Side-chain choices for a minibinder against an EFTu/EF1A C-terminal domain

A surface made mostly of loops, with exposed hydrophobic side chains lying among charges and backbone polar groups, poses a mixed chemical problem. A binder has to cover the nonpolar parts while leaving each polar group either a partner or access to water. The site considered here belongs to a translation elongation factor EFTu/EF1A C-terminal domain-containing protein from Chryseobacterium, and the binder is an 88-residue helical miniprotein. All structures and binding effects described here are computed, and none is measured.

Target sequence: MKIKPNFTALLTYLPAKDGVKTTPVSSGYRSSIKFPFDLELYIGVQTFAETDLVFPGDTVTAEIALLKSDYVTGKIYEGLDFDFFEGENLIGHGVVTKVI

Starting binder sequence: SEEDDREIERAIRSLRRMVAYQRDEEDMKLFSIEDQVGLAIMALELIGSALRRLARSGSPFFERYFKELTELHEKFLEVGEDIARKAQ

Backbone model:
């Protein structure tokens, strides 16, 4: 079952350094998203049209589908910055480029 | 179709990047053996998906794509052999 995307974002994956465990990912990757206006984390499914694999250090455009988006639907706008995590590890930064 | 060709070529580009990534020993030192195996599995799954797409594609470039995908497959088998040697 495919979840409808909420927005498109430009993602910057941090390089694999300082003991941070980051492997390449493919479409369907689920990460925890931290928005600056909310303390709660939201699970976002990332889908990549430009590549099958995203490596640490890459910058990539992705469609983001939030598993539970009701609380944030009206707060997401073009230019909104956010961080994304795998568990407790910060793995990248994003900026919303288009609201869907 | 042209869409099938584009997706197969995209998969090949991604796989070539993975080969290069696995040869960068500084980055690989950050991963456990389990994660290194996981990387190889991810690559093999992408190869399988690309081959299935190729099989149904009717592509005029079938022989070229098949050769490239099978050569990539052999490279990931070599990575697995290297992991086994280092574990000894």
């Amino acid at each position: 079952m495919k979840i409808k995307p909420n927005f498109t974002a430009l993602l910057t994956y941090l390089p694999a350094k300082d003991g941070v465990k980051t492997t390449p990912v493919s479409s369907g990757y689920r990460s925890s998203i931290k928005f600056p206006f909310d303390l709660e984390l939201y699970i976002g499914v990332q889908t990549f049209a430009e590549t099958d694999l995203v490596f640490p250090g890459d910058t990539v455009t992705a469609e983001i589908a939030l598993l539970k988006s009701d609380y944030v639907t009206g707060k997401i706008y073009e230019g909104l910055d956010f961080d994304f995590f795998e568990g407790e590890n910060l793995i990248g930064h994003g900026v919303v480029t288009k609201v869907i | 179709s042209e869409e099938d060709d584009r997706e197969i070529e995209r998969a090949i580009r991604s796989l070539r990047r993975m080969v290069a990534y696995q040869r960068d020993e500084e980055d690989m030192k950050l991963f456990s053996i389990e994660d290194q195996v996981g990387l190889a599995i991810m690559a093999l799954e992408l190869i399988g998906s690309a081959l299935r797409r190729l099989a149904r594609s009717g592509s005029p470039f079938f022989e070229r794509y098949f050769k490239e995908l099978t050569e990539l497959h052999e490279k990931f088998l070599e990575v697995g052999e290297d992991i086994a040697r280092k574990a000894q």

Each variant makes one substitution in the incumbent, meaning the best design so far, and is compared with it. Target residues are always identified as such, and all others belong to the binder.

1. Tyrosine in place of Ser14, on helix 1, is predicted to bind far worse. The serine rests against the target's Leu53, whereas the tyrosine variant cannot be placed reliably on the target. A likely reason is that the helix runs too close to the surface here to admit a large ring. Ser14 stays.

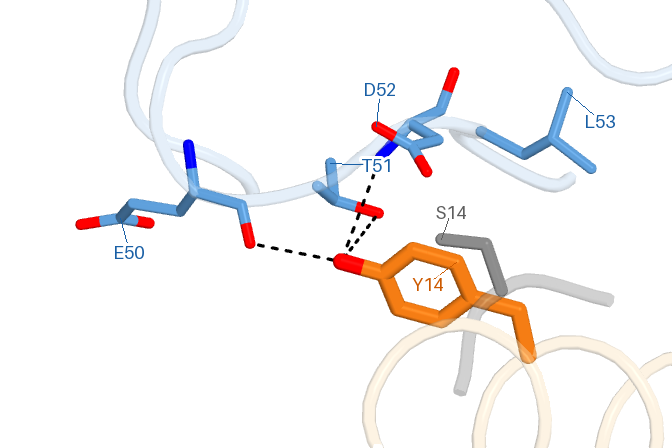
Tyrosine in place of Ser14 beside target Glu50, Thr51, Asp52 and Leu53, with the old side chain gray, the new one orange and target residues blue. Here and below, any dashes link polar atoms that lie close in one sampled model; the discussion ignores those that don't recur across predictions.

2. Tryptophan in place of Asp35, on helix 3, is predicted to be damaging. The aspartate forms a salt bridge with target Lys21, and no dependable binding geometry emerges with tryptophan. The substitution removes a charge and adds bulk at once, so either could be responsible. The incumbent is unchanged.

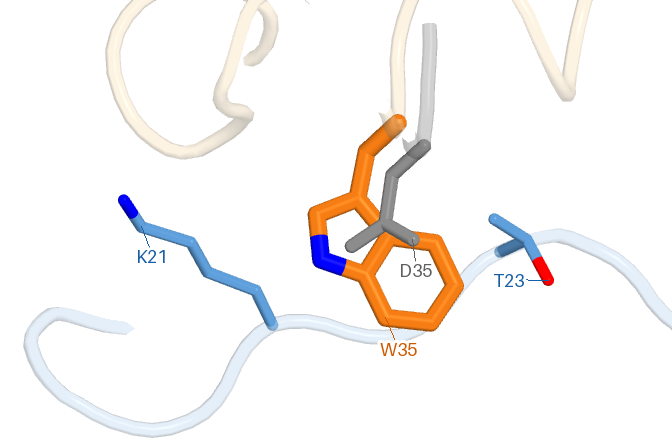
Tryptophan in place of Asp35, with target Lys21 and Thr23.

3. Valine in place of Met18, on helix 1, is predicted to be tolerated, with about the same binding. Methionine spans target Pro24 and Phe55, while the shorter valine reaches only the phenylalanine. Elsewhere, Asp35 takes over from Leu39 against target Thr23, and Arg10 loses touch with target Glu50. A smaller hydrophobic group apparently suffices, but it brings no advantage and Met18 is retained.

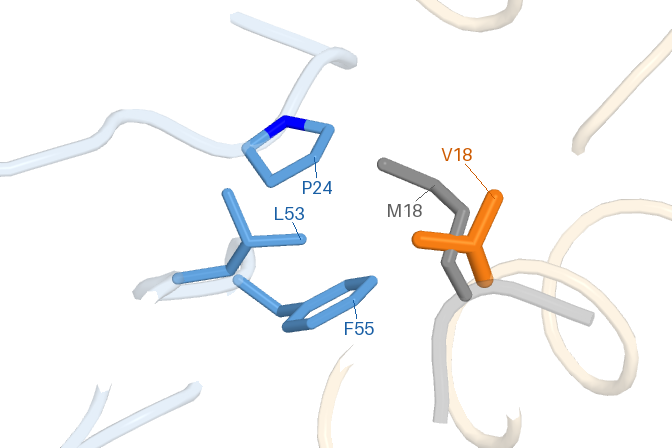
Valine in place of Met18, near target Pro24, Leu53 and Phe55.

4. With leucine in place of Ala11, on helix 1, the design is predicted to bind worse. The backbone of Ala11 hydrogen-bonds to target Asp52. Leucine merely lies against that aspartate, which also loses its contact with Leu46. Offering a charged group hydrocarbon instead of a hydrogen bond is probably a poor exchange, and alanine remains.

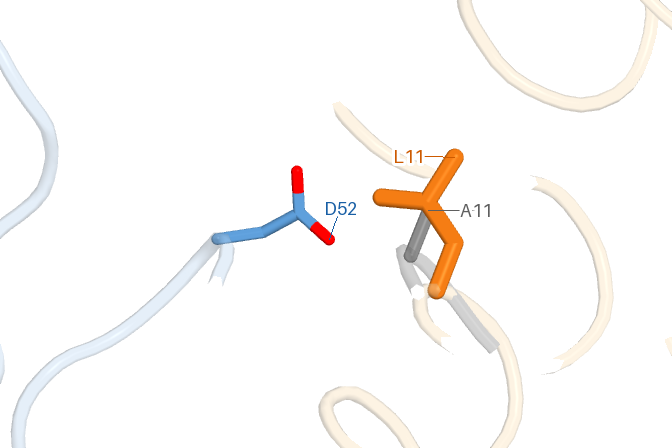
Leucine in place of Ala11, next to target Asp52.

5. Tyrosine in place of Arg17, on helix 1, is predicted to be severely damaging. Arginine does two jobs, lying against target Phe55 and forming a salt bridge with target Asp58. The variant's position on the target is uncertain. Tyrosine could in principle pair with an aromatic ring, but it has no positive charge to offer the aspartate, which may explain the loss. Arg17 is kept.

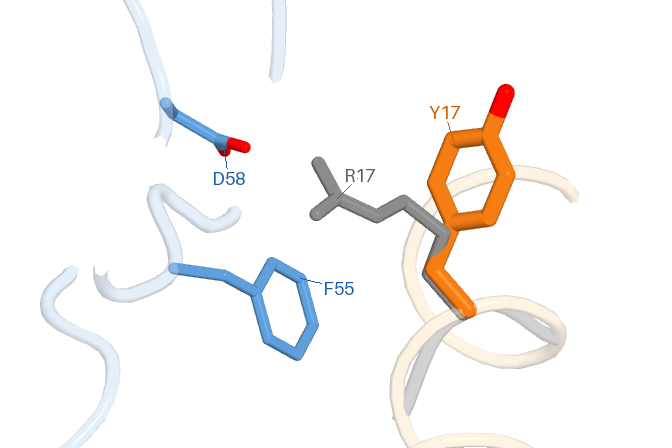
Tyrosine in place of Arg17, laid onto the earlier design's pose, with target Phe55 and Asp58.

6. Aspartate in place of Met42, on helix 3, is predicted to bind worse. Methionine covers target Pro24 and Leu53, both nonpolar, and the aspartate variant finds no well-defined fit. Stripping water from a carboxylate is costly, and this patch presumably offers nothing in return. The incumbent stands.

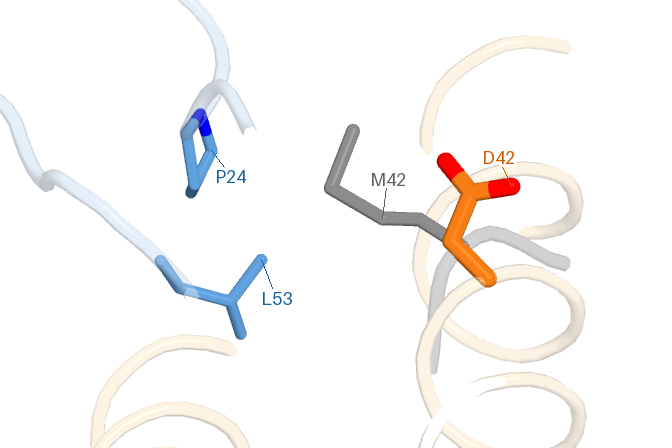
Aspartate in place of Met42, with target Pro24 and Leu53.

7. Tryptophan in place of Phe31, in the loop before helix 3, is predicted to be neutral. Phenylalanine sits against target Thr22 and Thr23, and tryptophan trades that packing for a hydrogen bond to the former. Asp35 also replaces Leu39 against target Thr23. Gains and losses seem to cancel, and the substitution is not carried forward.

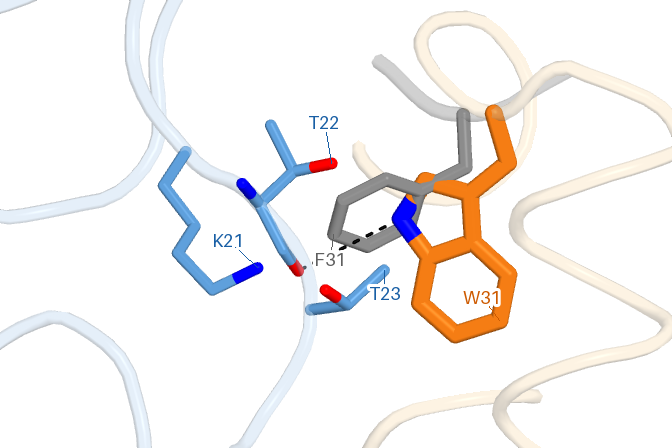
Tryptophan in place of Phe31, alongside target Lys21, Thr22 and Thr23.

8. Tyrosine in place of Phe31 is predicted to bind far better. The ring keeps phenylalanine's contacts with target Thr22 and Thr23, and the residue adds a hydrogen bond to the backbone of target Thr22. Asp35 gains contact with target Thr23, while Tyr21 parts from target Pro56. The comparison with tryptophan suggests that a new hydrogen bond pays here when the packing survives. This variant becomes the incumbent.

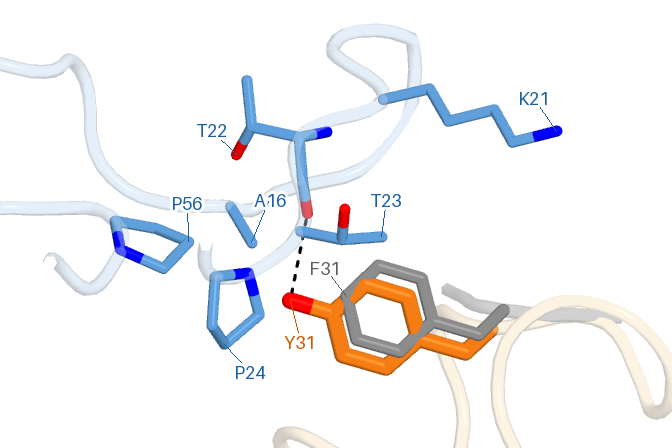
Tyrosine in place of Phe31, among target Ala16, Lys21, Thr22, Thr23, Pro24 and Pro56.

9. Leucine in place of Asp27, on helix 2, is predicted to be advantageous. The aspartate has no lasting contact with the target, and leucine only grazes target Ala16. Over on helix 1, Ser14 gains a hydrogen bond to the backbone of target Leu53. The local contact is too faint to explain the result, so the benefit may be indirect. Leu27 joins Tyr31 in the incumbent.

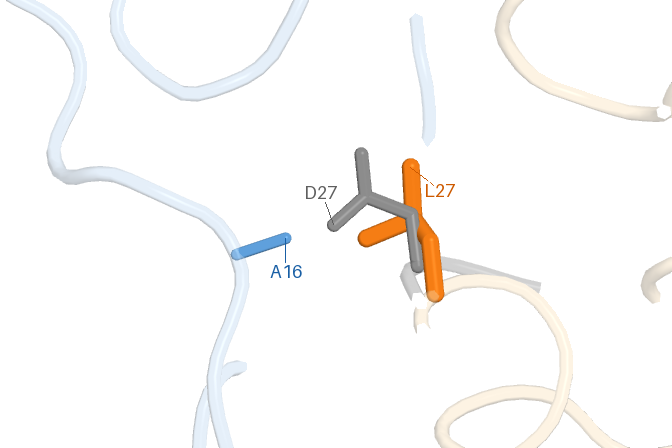
Leucine in place of Asp27, near target Ala16.

10. Phenylalanine in place of Leu46, on helix 3, is predicted to bind worse. Leucine touches target Asp52 and Leu53, whereas the ring meets target Ser26 and Leu53. The hydrogen bond from the Ala11 backbone to target Asp52 also disappears, as it does in variant 4. The larger group may disturb the fit around that aspartate. Leu46 stays.

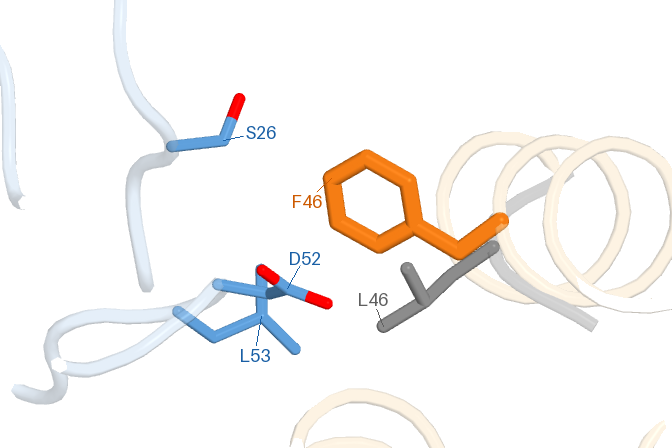
Phenylalanine in place of Leu46, with target Ser26, Asp52 and Leu53.

11. With tryptophan in place of Arg17, predicted binding is far worse. Arginine engages target Phe55 and Asp58, but this variant yields no trustworthy model of the complex. A larger aromatic surface seems no more able than tyrosine to stand in for the salt bridge, and the substitution is dropped.

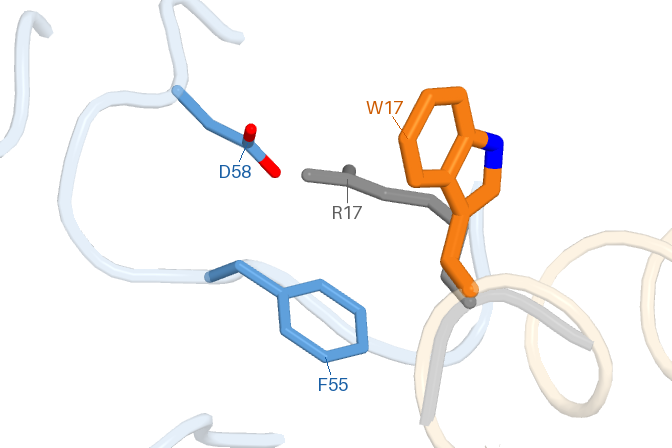
Tryptophan in place of Arg17, superimposed on the earlier design's pose, with target Phe55 and Asp58.

12. Tryptophan in place of Met42 is predicted to be highly damaging. Of methionine's partners, target Pro24 and Leu53, only the leucine remains, and it loses both its contact with Leu46 and its backbone hydrogen bond with Ser14. Taken with the aspartate variant, this suggests that the position needs a side chain that is slender as well as nonpolar. Met42 is retained.

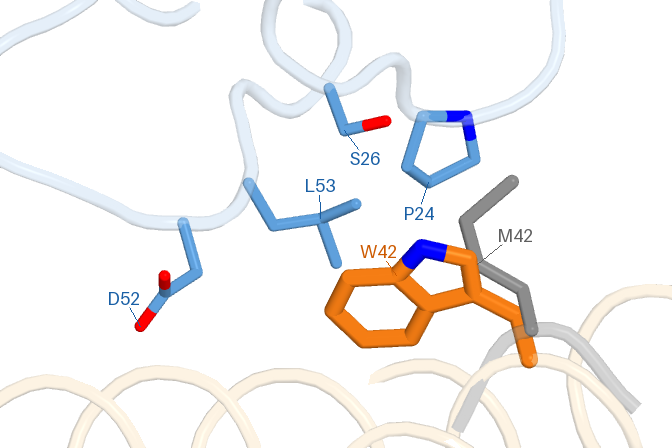
Tryptophan in place of Met42, among target Pro24, Ser26, Asp52 and Leu53.

13. Serine in place of Tyr31 is predicted to bind far worse. In the model of the current incumbent, the tyrosine's steady contact is with target Thr23, while serine only brushes target Thr22. Ser14 loses hydrogen bonds to target Thr51 and Leu53, Arg10 leaves target Glu50, and Glu7 comes near the like charge of target Asp52. A new bond from Tyr21 to the backbone of target Thr22 does not compensate. Since all three aromatic residues fare better than serine, a ring here probably helps seat the whole binder. Tyr31 stays.

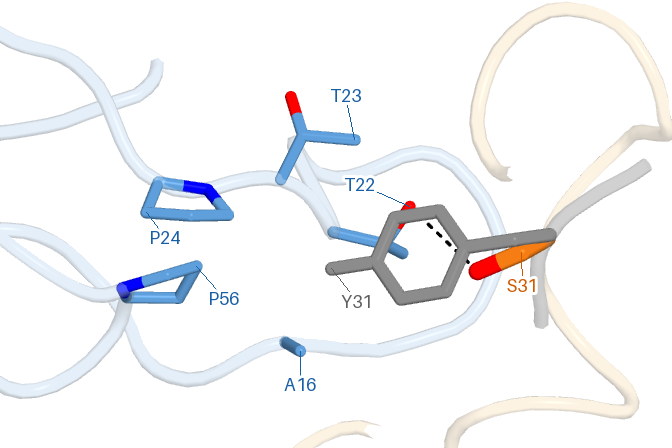
Serine in place of Tyr31, with target Ala16, Thr22, Thr23, Pro24 and Pro56.

14. Aspartate in place of Leu39, on helix 3, is predicted to be tolerated, leaving binding about level. Leucine contacts target Thr23 and Pro24. Aspartate keeps only the threonine, while Tyr31 picks up contact with target Thr22. The contrast with position 42 suggests that water can still reach a charge here. The incumbent is not replaced.

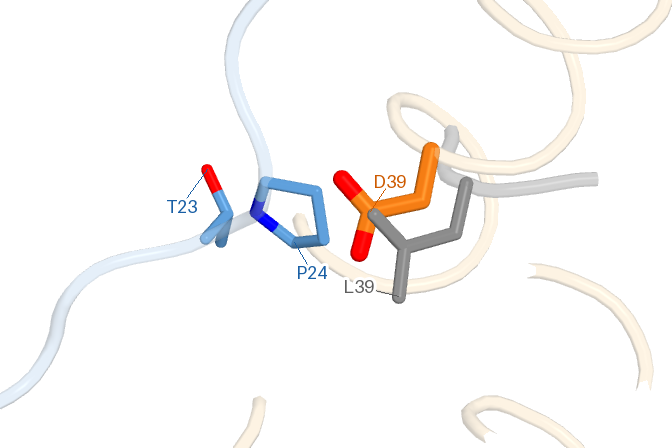
Aspartate in place of Leu39, beside target Thr23 and Pro24.

15. Methionine in place of Leu39 is predicted to bind better. Both side chains lie against target Thr23 and Pro24. Elsewhere, Tyr31 gains contact with target Thr22 and Leu30 loses it with target Lys17. These changes do not clearly explain the gain, since the same Tyr31 contact appears with aspartate, though a flexible, unbranched chain may follow the surface more closely. Met39 is carried forward.

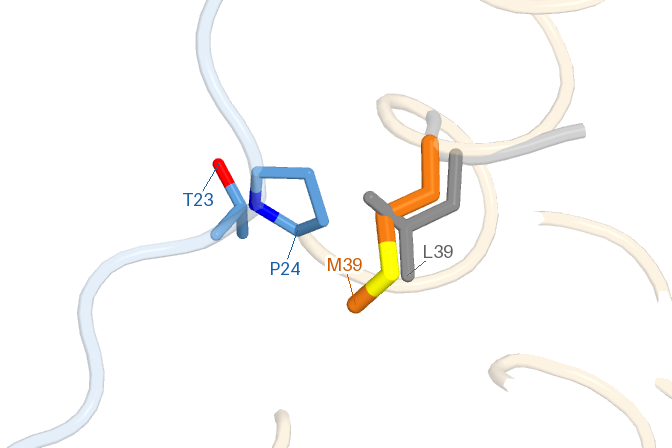
Methionine in place of Leu39, beside target Thr23 and Pro24.

16. Tyrosine in place of Leu27 is predicted to be damaging. Where leucine only skims target Ala16, tyrosine settles against it, so the contacts leave the loss unexplained. Fuller contact does not by itself mean better predicted binding. The incumbent keeps Leu27.

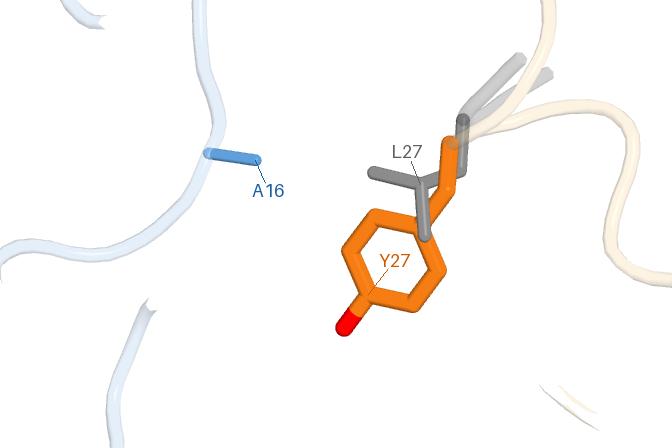
Tyrosine in place of Leu27, near target Ala16.

17. Phenylalanine in place of Arg17 is predicted to bind far worse. Arginine's hold on target Phe55 and Asp58 gives way to a complex with no convincing arrangement. Three different rings now share this outcome, which points to a need for arginine's charge, its flexible reach, or both. Arg17 remains.

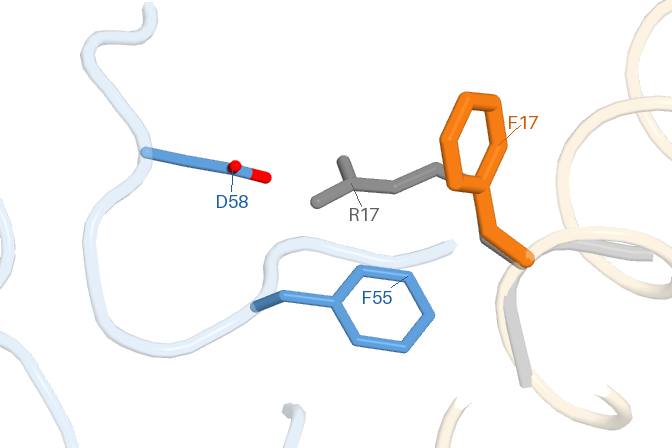
Phenylalanine in place of Arg17, overlaid on the earlier design's pose, with target Phe55 and Asp58.

18. Arginine in place of Tyr21, on helix 1, is predicted to be strongly damaging. Tyrosine covers target Pro24, Phe55 and Pro56, but arginine reaches neither proline. Ser14 also loses its hydrogen bonds to the backbone of target Asp52 and Leu53, and Arg10 separates from target Glu50. Aromatic faces stack well on proline rings, and a flexible charged chain is probably a poor replacement. The substitution is set aside.

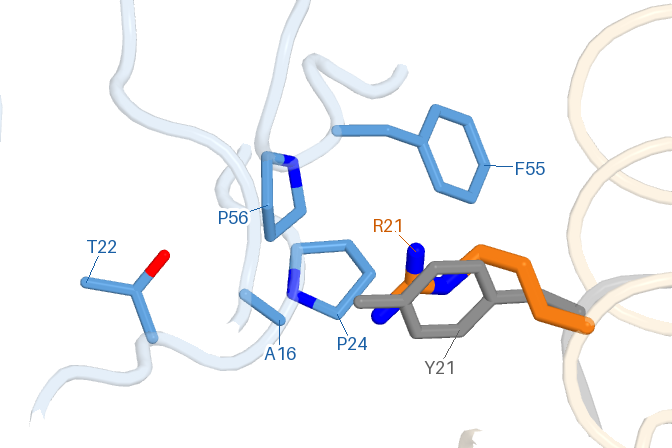
Arginine in place of Tyr21, among target Ala16, Thr22, Pro24, Phe55 and Pro56.

The best design overall is variant 15, which carries Leu27, Tyr31 and Met39. It is predicted to bind far better than the starting design, and its interface is modelled with confidence.

Final binder sequence: SEEDDREIERAIRSLRRMVAYQRDEELMKLYSIEDQVGMAIMALELIGSALRRLARSGSPFFERYFKELTELHEKFLEVGEDIARKAQ

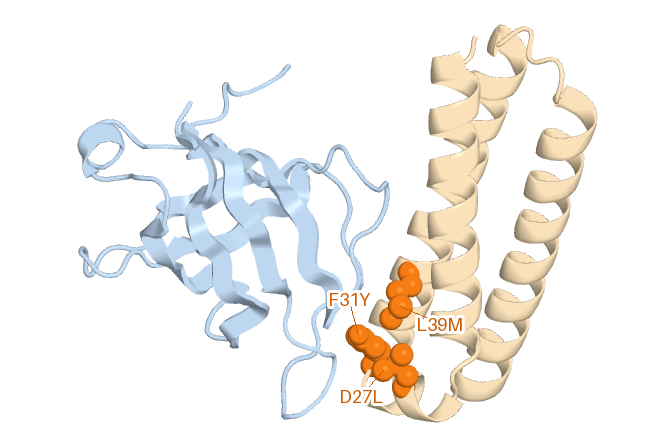
The whole final complex, with the target pale blue, the binder pale orange and the side chains that differ from the start as orange spheres.

For this target, the predictions favor a fitted nonpolar cover over its Pro24, Leu53, Phe55 and Pro56. The binder supplies this with an aromatic ring at 21, a slender hydrophobic chain at 42, leucine at 46, and methionine or valine at 18. Along target Thr22 and Thr23, they favor tyrosine at 31, which can combine packing with a hydrogen bond to the backbone, and methionine at 39. Leucine is preferred at the peripheral position 27, for unclear reasons.

On the polar side, the predictions favor keeping Arg17 opposite target Asp58, and the small Ala11 and Ser14 where helix 1 hydrogen-bonds to the target loop from Thr51 to Leu53. Arg10 also pairs with target Asp52, although no variant tests it. Aspartate is preferred to tryptophan at 35, even though in the final model it rests on target Thr23 without its original salt bridge. The changes they most disfavor are added bulk at 11, 14, 42 or 46, an aromatic ring at 17, a negative charge at 42, and loss of the ring at 21 or 31.